Interviewer: What chemical problem does this site pose for a binder?

Designer: The target is an N-acetyltransferase domain-containing protein from Bacteroidota, and its site is mixed. Arginines and a lysine lie near acidic residues, with greasy patches and exposed backbone between them. A binder has to cover the grease, satisfy the backbone and avoid setting like charges against each other. The complexes and the binding outcomes we discuss are all computed from modelled interfaces; nothing here is measured.

Interviewer: Here are the starting sequences, numbered straight along each chain. The binder is a nanobody.
Target: MITTASLVLRRLDLGDAPFIFQLLNTPSWKQYIGERNIKTLADAEGYIEKTIASFNELGFGPWCITLKANGQPIGICGLYQRSYLDAPDLGFAILPDYEGKGLAYESCLAVLDNVKTNHTFSGLYATTSADNTRSQNLLNRCGFNFLREITTPTGEQLNLYYLSLS
Starting nanobody: QVQLVESGGGLVQAGGSLRLSCAASGFFFSISALYWYRQAPGKEREWVAAIEPGTGDTEYADSVKGRFTISRDNAKNTVYLQMNSLKPEDTAVYYCYVYFYGQYWGQGTQVTVSA

Predicted starting complex, target first:
Amino acid sequence: MITTASLVLRRLDLGDAPFIFQLLNTPSWKQYIGERNIKTLADAEGYIEKTIASFNELGFGPWCITLKANGQPIGICGLYQRSYLDAPDLGFAILPDYEGKGLAYESCLAVLDNVKTNHTFSGLYATTSADNTRSQNLLNRCGFNFLREITTPTGEQLNLYYLSLS
Amino acid sequence: QVQLVESGGGLVQAGGSLRLSCAASGFFFSISALYWYRQAPGKEREWVAAIEPGTGDTEYADSVKGRFTISRDNAKNTVYLQMNSLKPEDTAVYYCYVYFYGQYWGQGTQVTVSA
């Protein structure tokens, strides 16, 4: 569990399924998370089970972003292990009503501080599409630098960013 | 139907202690994070503490760190708030909270700390 000035970041649980189902239709979800088969509440529960398994098996995963003010879930932020990367990848998604308020940045910084404290990774990746300047700017503010373009196994073209933690 | 019922509030002198309880039902308590909030007269409701399921990881507001302890008993479906070294500024209605297919609040329990 991680706290910030405005947020409590906690593990996802099955009670979050309606929130995850709502989140799946956001641009951030489609870009960073990439799950394309979440069409029902049961699919959202399946995603949540995968995040629980990630924490149990890898020691990291996505956090649920909640507002301190009222406990409302507003997004996710955390680490994913991609098959085509040799280090974890930072991803986030936030509900549109909470964009443009610095909350994604606040979450990313908190996750990065947590990683520095609790893990020994030499660095982290992040990916974004070339036309997503908002995400590119957020990654730069968090200390990520453009590394190169990549093509994923499914043929998707992405900009690869890297943050050294050494 | 989700229900949260707080108890254990009362009047206490500064420096004293109280233990709050929140009896929970109508959801999967053992898999849910539980929260304590409080609301002082004329102020916004504020987060006090949270506890995750499974790991039992806890976090606290800066104003209560080192004085308050959140805990849970899954066999009794109950979350606790042990409040030590109480100050007049801790005077508030204390609420139990869970997110489980929506937001749910208890009715609250009054804590009054006299100088």
The first design pairs Phe28→Leu with Glu52→Asp, in the first and second binding loops. Does it give the target a stronger partner than the starting nanobody?

Designer: Yes, a stronger partner, by prediction, so both mutations enter the reference. The contacts don't explain why. Glu52 packs on the target's Met1, Arg10 and Arg11, and its side chain hydrogen-bonds to the backbone of Arg11. The shorter Asp52 keeps only Met1. Residue 28 has no steady contact either way, and the two mutations aren't separated.

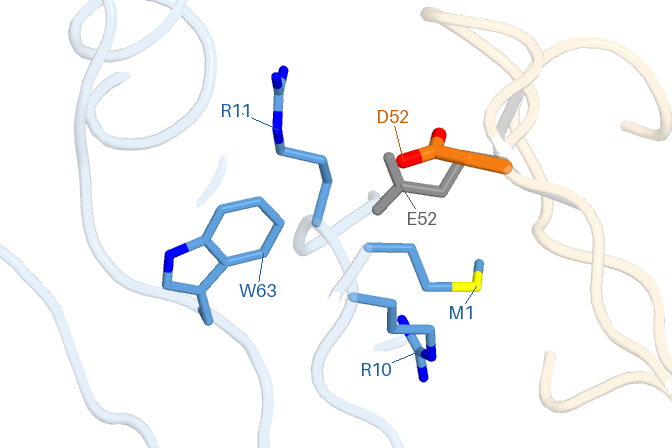
Glu52→Asp near the target's Met1, Arg10 and Arg11, with the old side chain in gray, the new one in orange and target residues in blue. The close-ups each come from a single predicted structure, whose polar contacts are dashed; the text goes by what most predictions agree on, which may be fewer bonds.

Interviewer: How is binding affected by Glu59→Leu together with Tyr99→Phe, the first in the second loop and the other in the third?

Designer: Negatively, and by a large predicted margin; the reference stays. In the reference, Glu59 packs on the target's Met1 and Thr3, while Tyr99 packs on Asp16, Phe19 and Pro73. The variant can't be placed with confidence, so there are no new contacts to read, and the loss can't be assigned to either mutation.

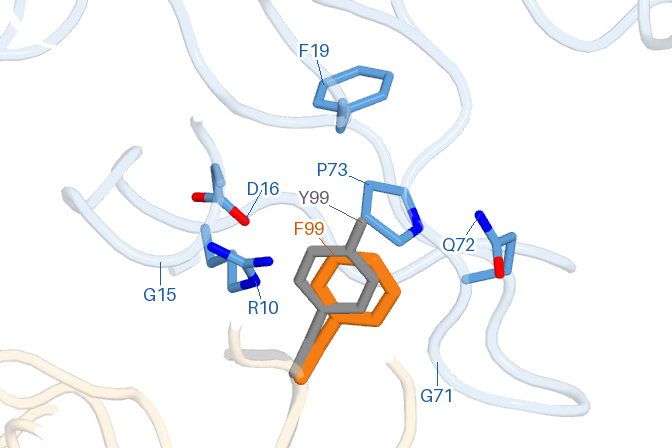
Tyr99→Phe laid onto the earlier design's pose, near the target's Asp16, Phe19 and Pro73.

Interviewer: What's the effect of Thr55→Asp plus Tyr101→Met?

Designer: Negative, the predictions say, and neither is kept. Tyr101, in the third loop, hydrogen-bonds to the target's Glu45, pairs backbone to backbone with Gly15 and packs on Gly15 and Pro18. Met101 keeps everything except the Glu45 bond, which its nonpolar side chain can't replace. That may be the cost, though Asp55 also loses a slight touch on Arg11.

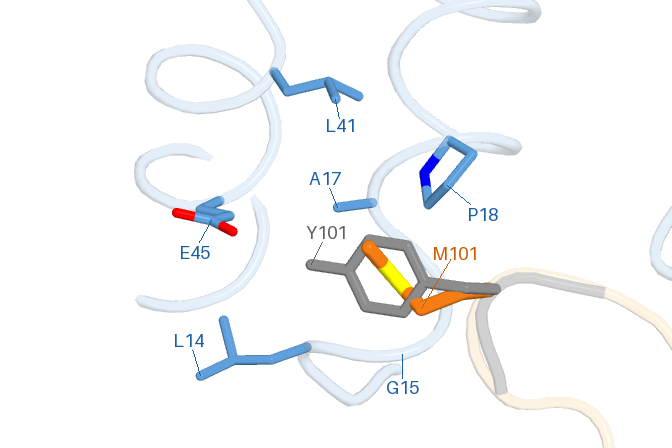
Tyr101→Met near the target's Gly15, Pro18 and Glu45.

Interviewer: Next come Tyr35→Ile and Tyr97→Lys. Is the result a stronger partner than the reference?

Designer: No, a much weaker one, as modelled, so both tyrosines stay. Tyr35 hydrogen-bonds to the target's Arg10, and Ile35 has no steady contact. Tyr97 packs on Gly71 and bonds to its backbone; Lys97 only grazes Asn70 and Gly71. Swapping an aromatic ring for a flexible charged chain probably suits this spot poorly. New packing by Ile31 on Asp13 and by Tyr37 on Ala69 doesn't compensate.

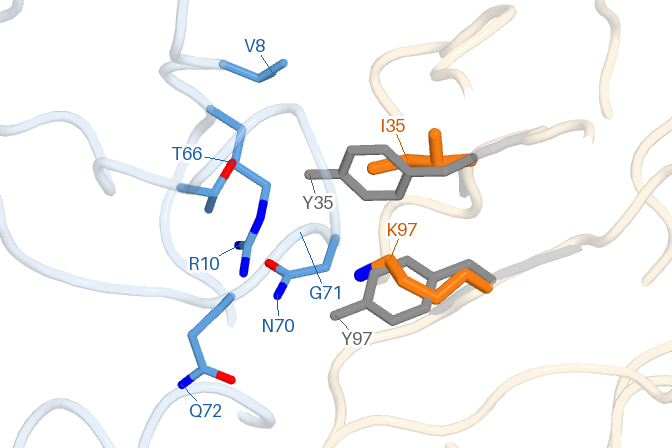
Tyr97→Lys and Tyr35→Ile near the target's Arg10, Asn70 and Gly71.

Interviewer: How do Ala33→Thr and Tyr99→Asp, made together, affect binding?

Designer: Very negatively, according to the predictions, and the reference is unchanged. Ala33 lightly touches the target's Arg10 and Asp13, and Tyr99 has the packing I described on Asp16, Phe19 and Pro73. Again the variant has no trustworthy placement. An acid at 99 would bring negative charge towards Asp16, which may hurt, but Thr33 could contribute too.

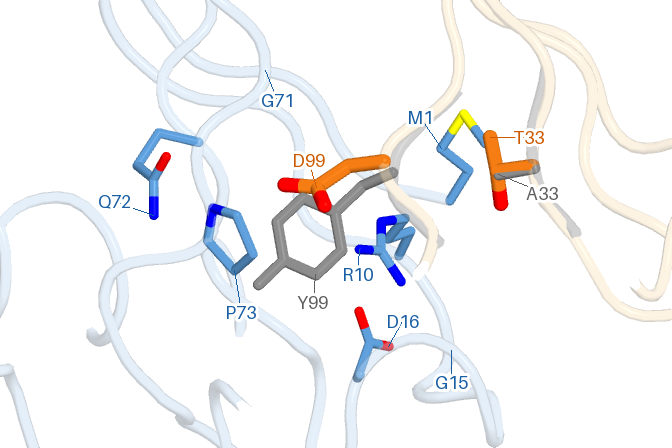
Tyr99→Asp and Ala33→Thr laid onto the earlier design's pose, near the target's Arg10, Asp16 and Pro73.

Interviewer: And the effect of Ala33→Ser with Thr55→Ala?

Designer: Negative, by prediction, so both are dropped. The contacts don't show why. Ser33 touches the target's Arg10 and Asp13 as lightly as Ala33 does, and adds Met1. Ala55 loses the faint touch on Arg11. Elsewhere there are gains: Tyr35 reaches Val8 and Thr66, and Tyr101 bonds to the backbone of Leu14. Either mutation could be responsible.

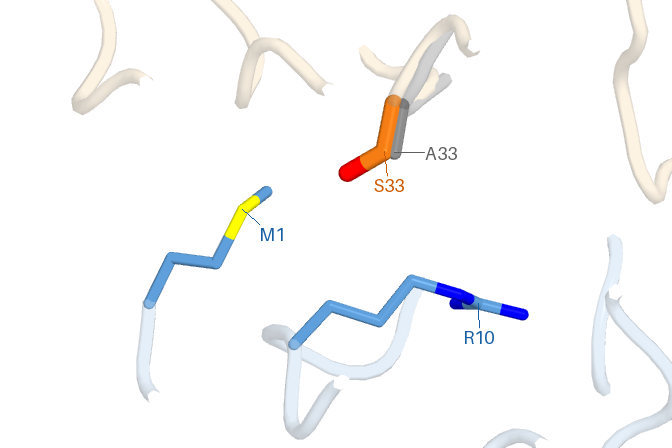
Ala33→Ser near the target's Met1 and Arg10.

Interviewer: Phe100→Ser stands alone, in the third loop. Does it make a stronger partner than the reference?

Designer: No, an equivalent one, as predicted, and Phe100 stays. Phe100 packs on the target's Gly15, and Ser100 makes only light contact there. Meanwhile Tyr101 gains packing on Leu14 and a bond to its backbone, which may offset the smaller side chain.

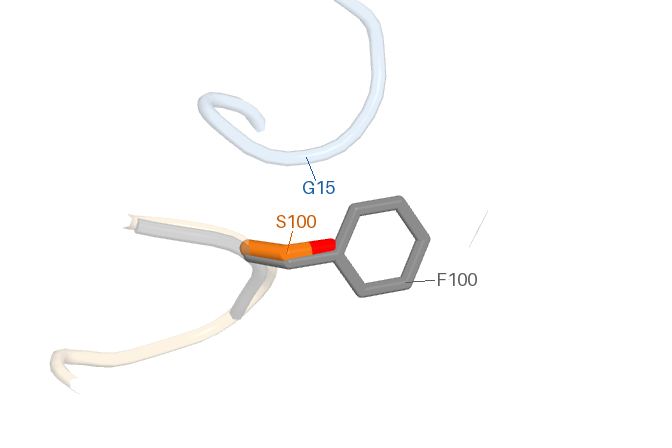
Phe100→Ser beside the target's Gly15.

Interviewer: How is binding affected by Tyr35→Glu combined with Phe100→Thr?

Designer: Strongly negatively, in the predictions; neither is carried forward. Tyr35 bonds to the target's Arg10 and Phe100 packs on Gly15, but the variant isn't confidently placed, so its contacts are unknown. Since Phe100→Ser is tolerated, suspicion leans towards Glu35, without isolating it.

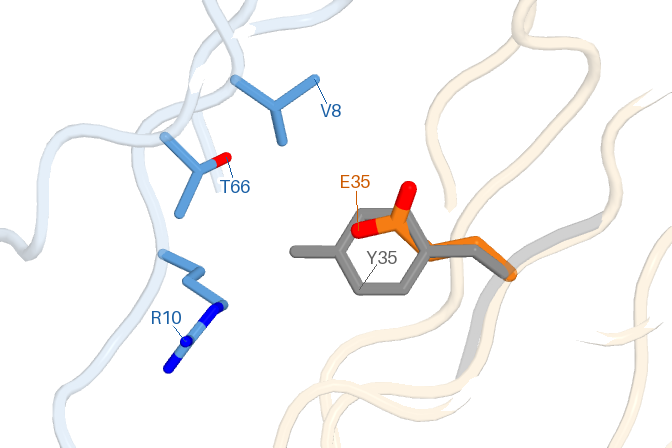
Tyr35→Glu laid onto the earlier design's pose, near the target's Val8, Arg10 and Thr66.

Interviewer: What does Gly54→Asn, in the second loop, do to binding?

Designer: Something positive, the predictions say, and Asn54 joins the reference. Gly54 has no steady contact, while Asn54 lightly touches the target's Arg11. A polar side chain beside a charged one is a plausible reason, though so slight a contact is thin evidence. The mutation is tested alone, so the credit is its own.

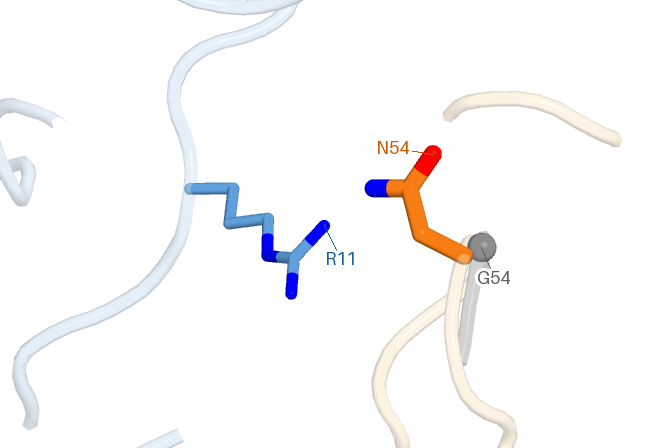
Gly54→Asn near the target's Arg11.

Interviewer: Ile31→Val is a small trim in the first loop. Does it give the target a stronger partner?

Designer: No, an equivalent one, by prediction, so Ile31 stays. Ile31 lightly touches the target's Asp13 and Leu14, and Val31 touches only Asp13. Both side chains are greasy and similar in size, which fits the small effect.

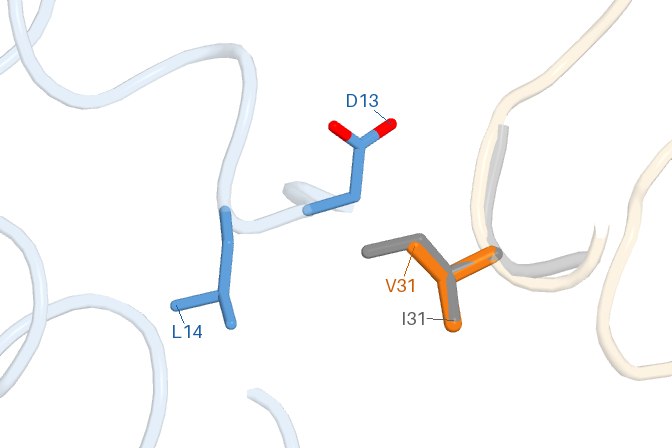
Ile31→Val near the target's Asp13 and Leu14.

Interviewer: How do Phe29→Ser and Ser32→Arg, both in the first loop, affect binding?

Designer: Positively, as modelled, and both enter the reference. Residue 29 has no steady contact before or after. Ser32 lightly touches the target's Asp13; Arg32 packs on Arg11 and Asp13, and its backbone hydrogen-bonds to Asp13. Its charge should suit Asp13 but not Arg11, so charge alone doesn't explain the gain. Nearby, Ala33 now packs on Arg10, and Tyr35 trades its Arg10 bond for one to Thr66 plus packing on Val8. Tyr101 loses Ala17, and Gln103 its bond to the backbone of Asn70. The credit remains shared.

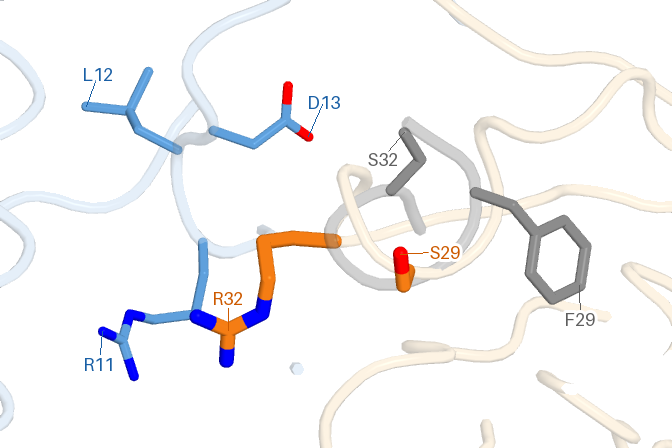
Ser32→Arg and Phe29→Ser near the target's Arg11 and Asp13.

Interviewer: What's the effect of Ile51→Val with Tyr97→Arg?

Designer: Negative, and the predicted drop is large, so the reference stands. Residue 51 lightly touches the target's Met1 either way. Tyr97's packing and bond at Gly71 give way to Arg97 packing on Asn70 and bonding to its backbone. As with Lys97, a charged chain replaces an aromatic ring, the likelier problem. Arg32 also loses its packing on Arg11 and its backbone bond to Asp13, despite new contacts from Tyr35, Tyr37 and Asp52.

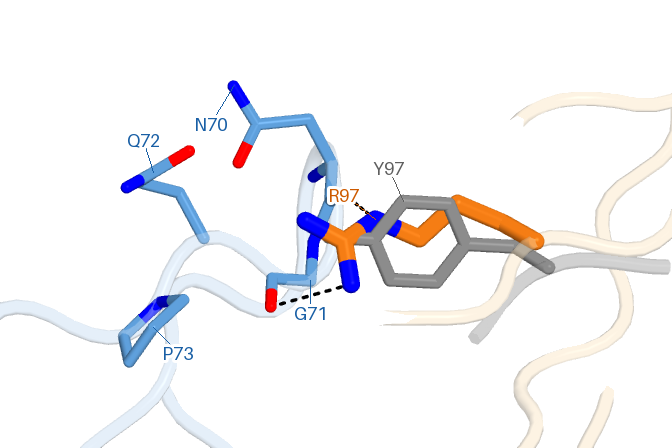
Tyr97→Arg near the target's Asn70 and Gly71.

Interviewer: Arg32→Tyr and Tyr101→Leu come together. Is this a stronger partner than the reference?

Designer: No, a far weaker one, by prediction, and neither is kept. Tyr32 only lightly touches the target's Asp13. Leu101 keeps the backbone pairing with Gly15 and the packing on Pro18, but loses Leu14 and the bond to Glu45. Like Met101, it has no polar group to offer Glu45, a probable part of the cost. Tyr99 also loses contacts with Asp16 and Phe19, while Tyr35 and Asp52 gain some with the arginines.

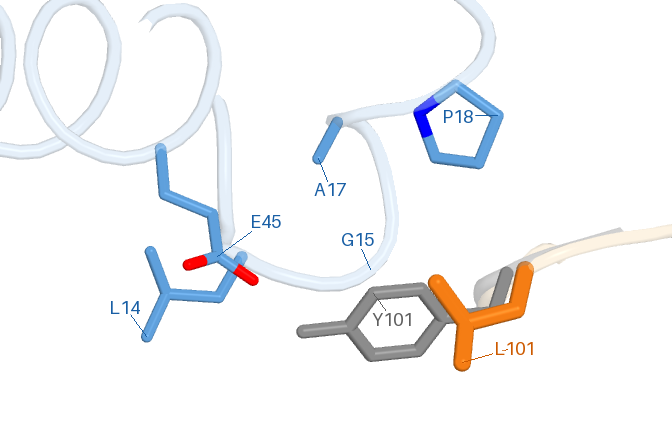
Tyr101→Leu near the target's Leu14, Gly15 and Glu45.

Interviewer: How is binding affected by Phe100→Ile?

Designer: It isn't, really, in the predictions, and Phe100 remains. Ile100 touches the target's Gly15 more lightly than Phe100 does. Gln103 regains its bond to the backbone of Asn70, while Tyr99 loses one to the backbone of Phe19. With only a glycine opposite, side-chain size may matter little here.

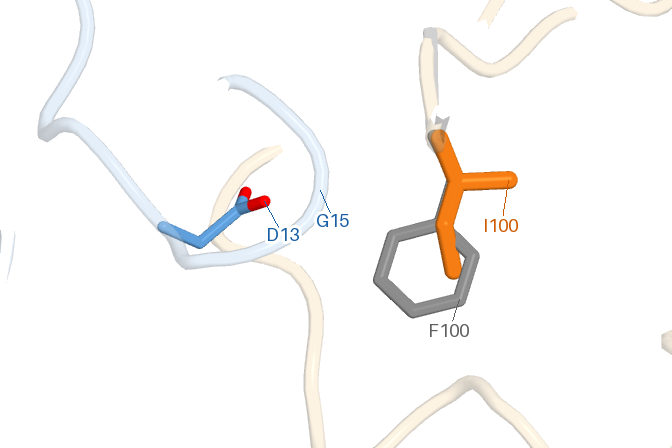
Phe100→Ile near the target's Asp13 and Gly15.

Interviewer: Tyr97→Phe removes just a hydroxyl. What's the effect?

Designer: Neutral, as predicted, so Tyr97 is retained. Phe97 loses the bond to the backbone of the target's Gly71 but still packs on that residue. The aromatic ring therefore seems to matter more than the hydroxyl. Tyr37 gains Ala69, and Tyr35 loses its packing on Gly71.

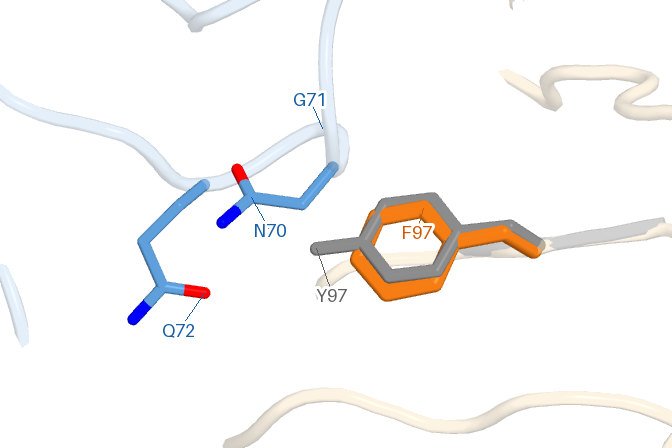
Tyr97→Phe near the target's Asn70 and Gly71.

Interviewer: Does Ile31→Tyr give the target a stronger partner than the reference?

Designer: No, a weaker one, the predictions say, and Ile31 stays. Both side chains only lightly touch the target's Asp13. Arg32 gains a salt bridge with Asp13 but loses its backbone bond there and its packing on Arg11. Tyr35 and Tyr101 pick up Arg10 and Ala17. The bulk of Tyr31 may disturb its neighbour, but the contacts don't settle it.

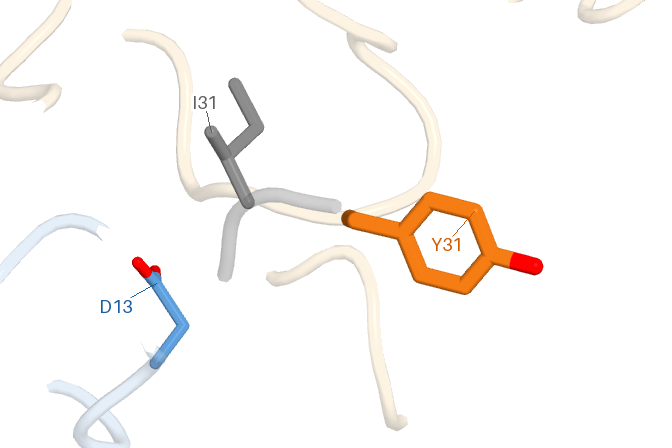
Ile31→Tyr near the target's Asp13.

Interviewer: How do Ser30→Leu and Arg32→Ser, made together, affect binding?

Designer: They hardly do, by prediction, and the reference is kept. Residue 30 lightly touches the target's Asp13 either way. Ser32 still packs on Arg11 and Asp13 and keeps the backbone bond to Asp13, while its side chain bonds to Asp13 and to the backbone of Arg11. Small polar contacts may stand in for the arginine's longer reach.

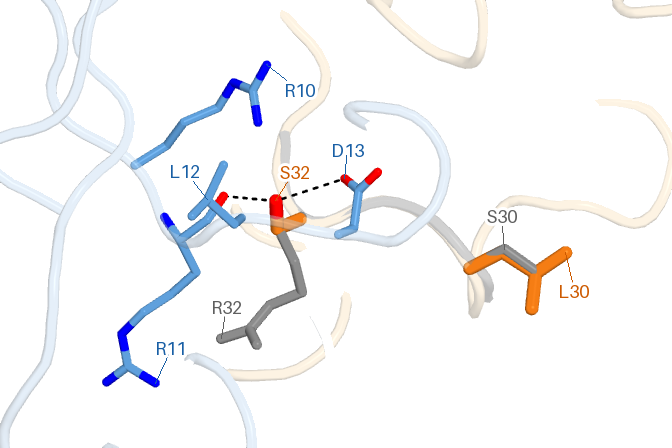
Arg32→Ser and Ser30→Leu near the target's Arg11 and Asp13.

Interviewer: So which design is the overall best?

Designer: The reference carrying Phe28→Leu, Phe29→Ser, Ser32→Arg, Glu52→Asp and Gly54→Asn. It is predicted to bind far better than the starting nanobody, with a confidently modelled interface, though real binding is unknown.
Best design: QVQLVESGGGLVQAGGSLRLSCAASGFLSSIRALYWYRQAPGKEREWVAAIDPNTGDTEYADSVKGRFTISRDNAKNTVYLQMNSLKPEDTAVYYCYVYFYGQYWGQGTQVTVSA

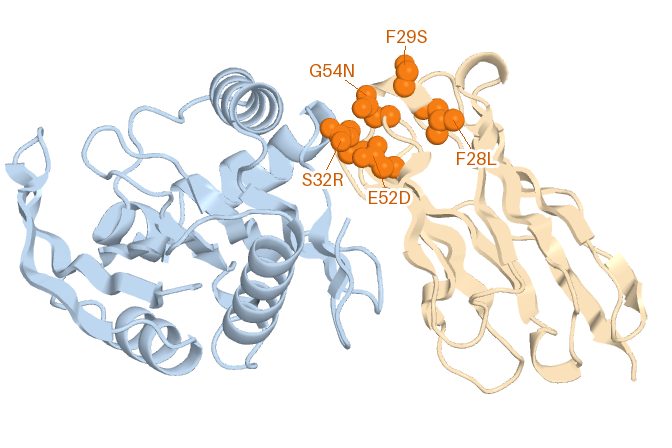
The whole complex, with the target in pale blue, the binder in pale orange and the side chains that differ from the start as orange spheres.

Interviewer: What does this target want from a binder?

Designer: The predictions favor an aromatic side chain at 97, packed on the target's Gly71; Tyr and Phe are equivalent, while Lys and Arg appear only in much weaker designs. They favor Tyr at 101, which reaches Glu45 as Met and Leu can't, though both of those were tested with partners. Tyr35 and Tyr99 also look worth keeping, with the same caution, as does Ala33.

Position 100 is forgiving: Ser and Ile both match Phe. Position 31 accepts Ile or Val but not the bulk of Tyr. At 32, Arg and Ser come out level in the designs tried, so a positive charge isn't clearly required. Asn54 is the one gain that stands on its own; Asp52 arrives with Leu28, so its share is unknown. Above all, avoid giving up the tyrosines of the third loop for charged or purely greasy chains, except Phe at 97.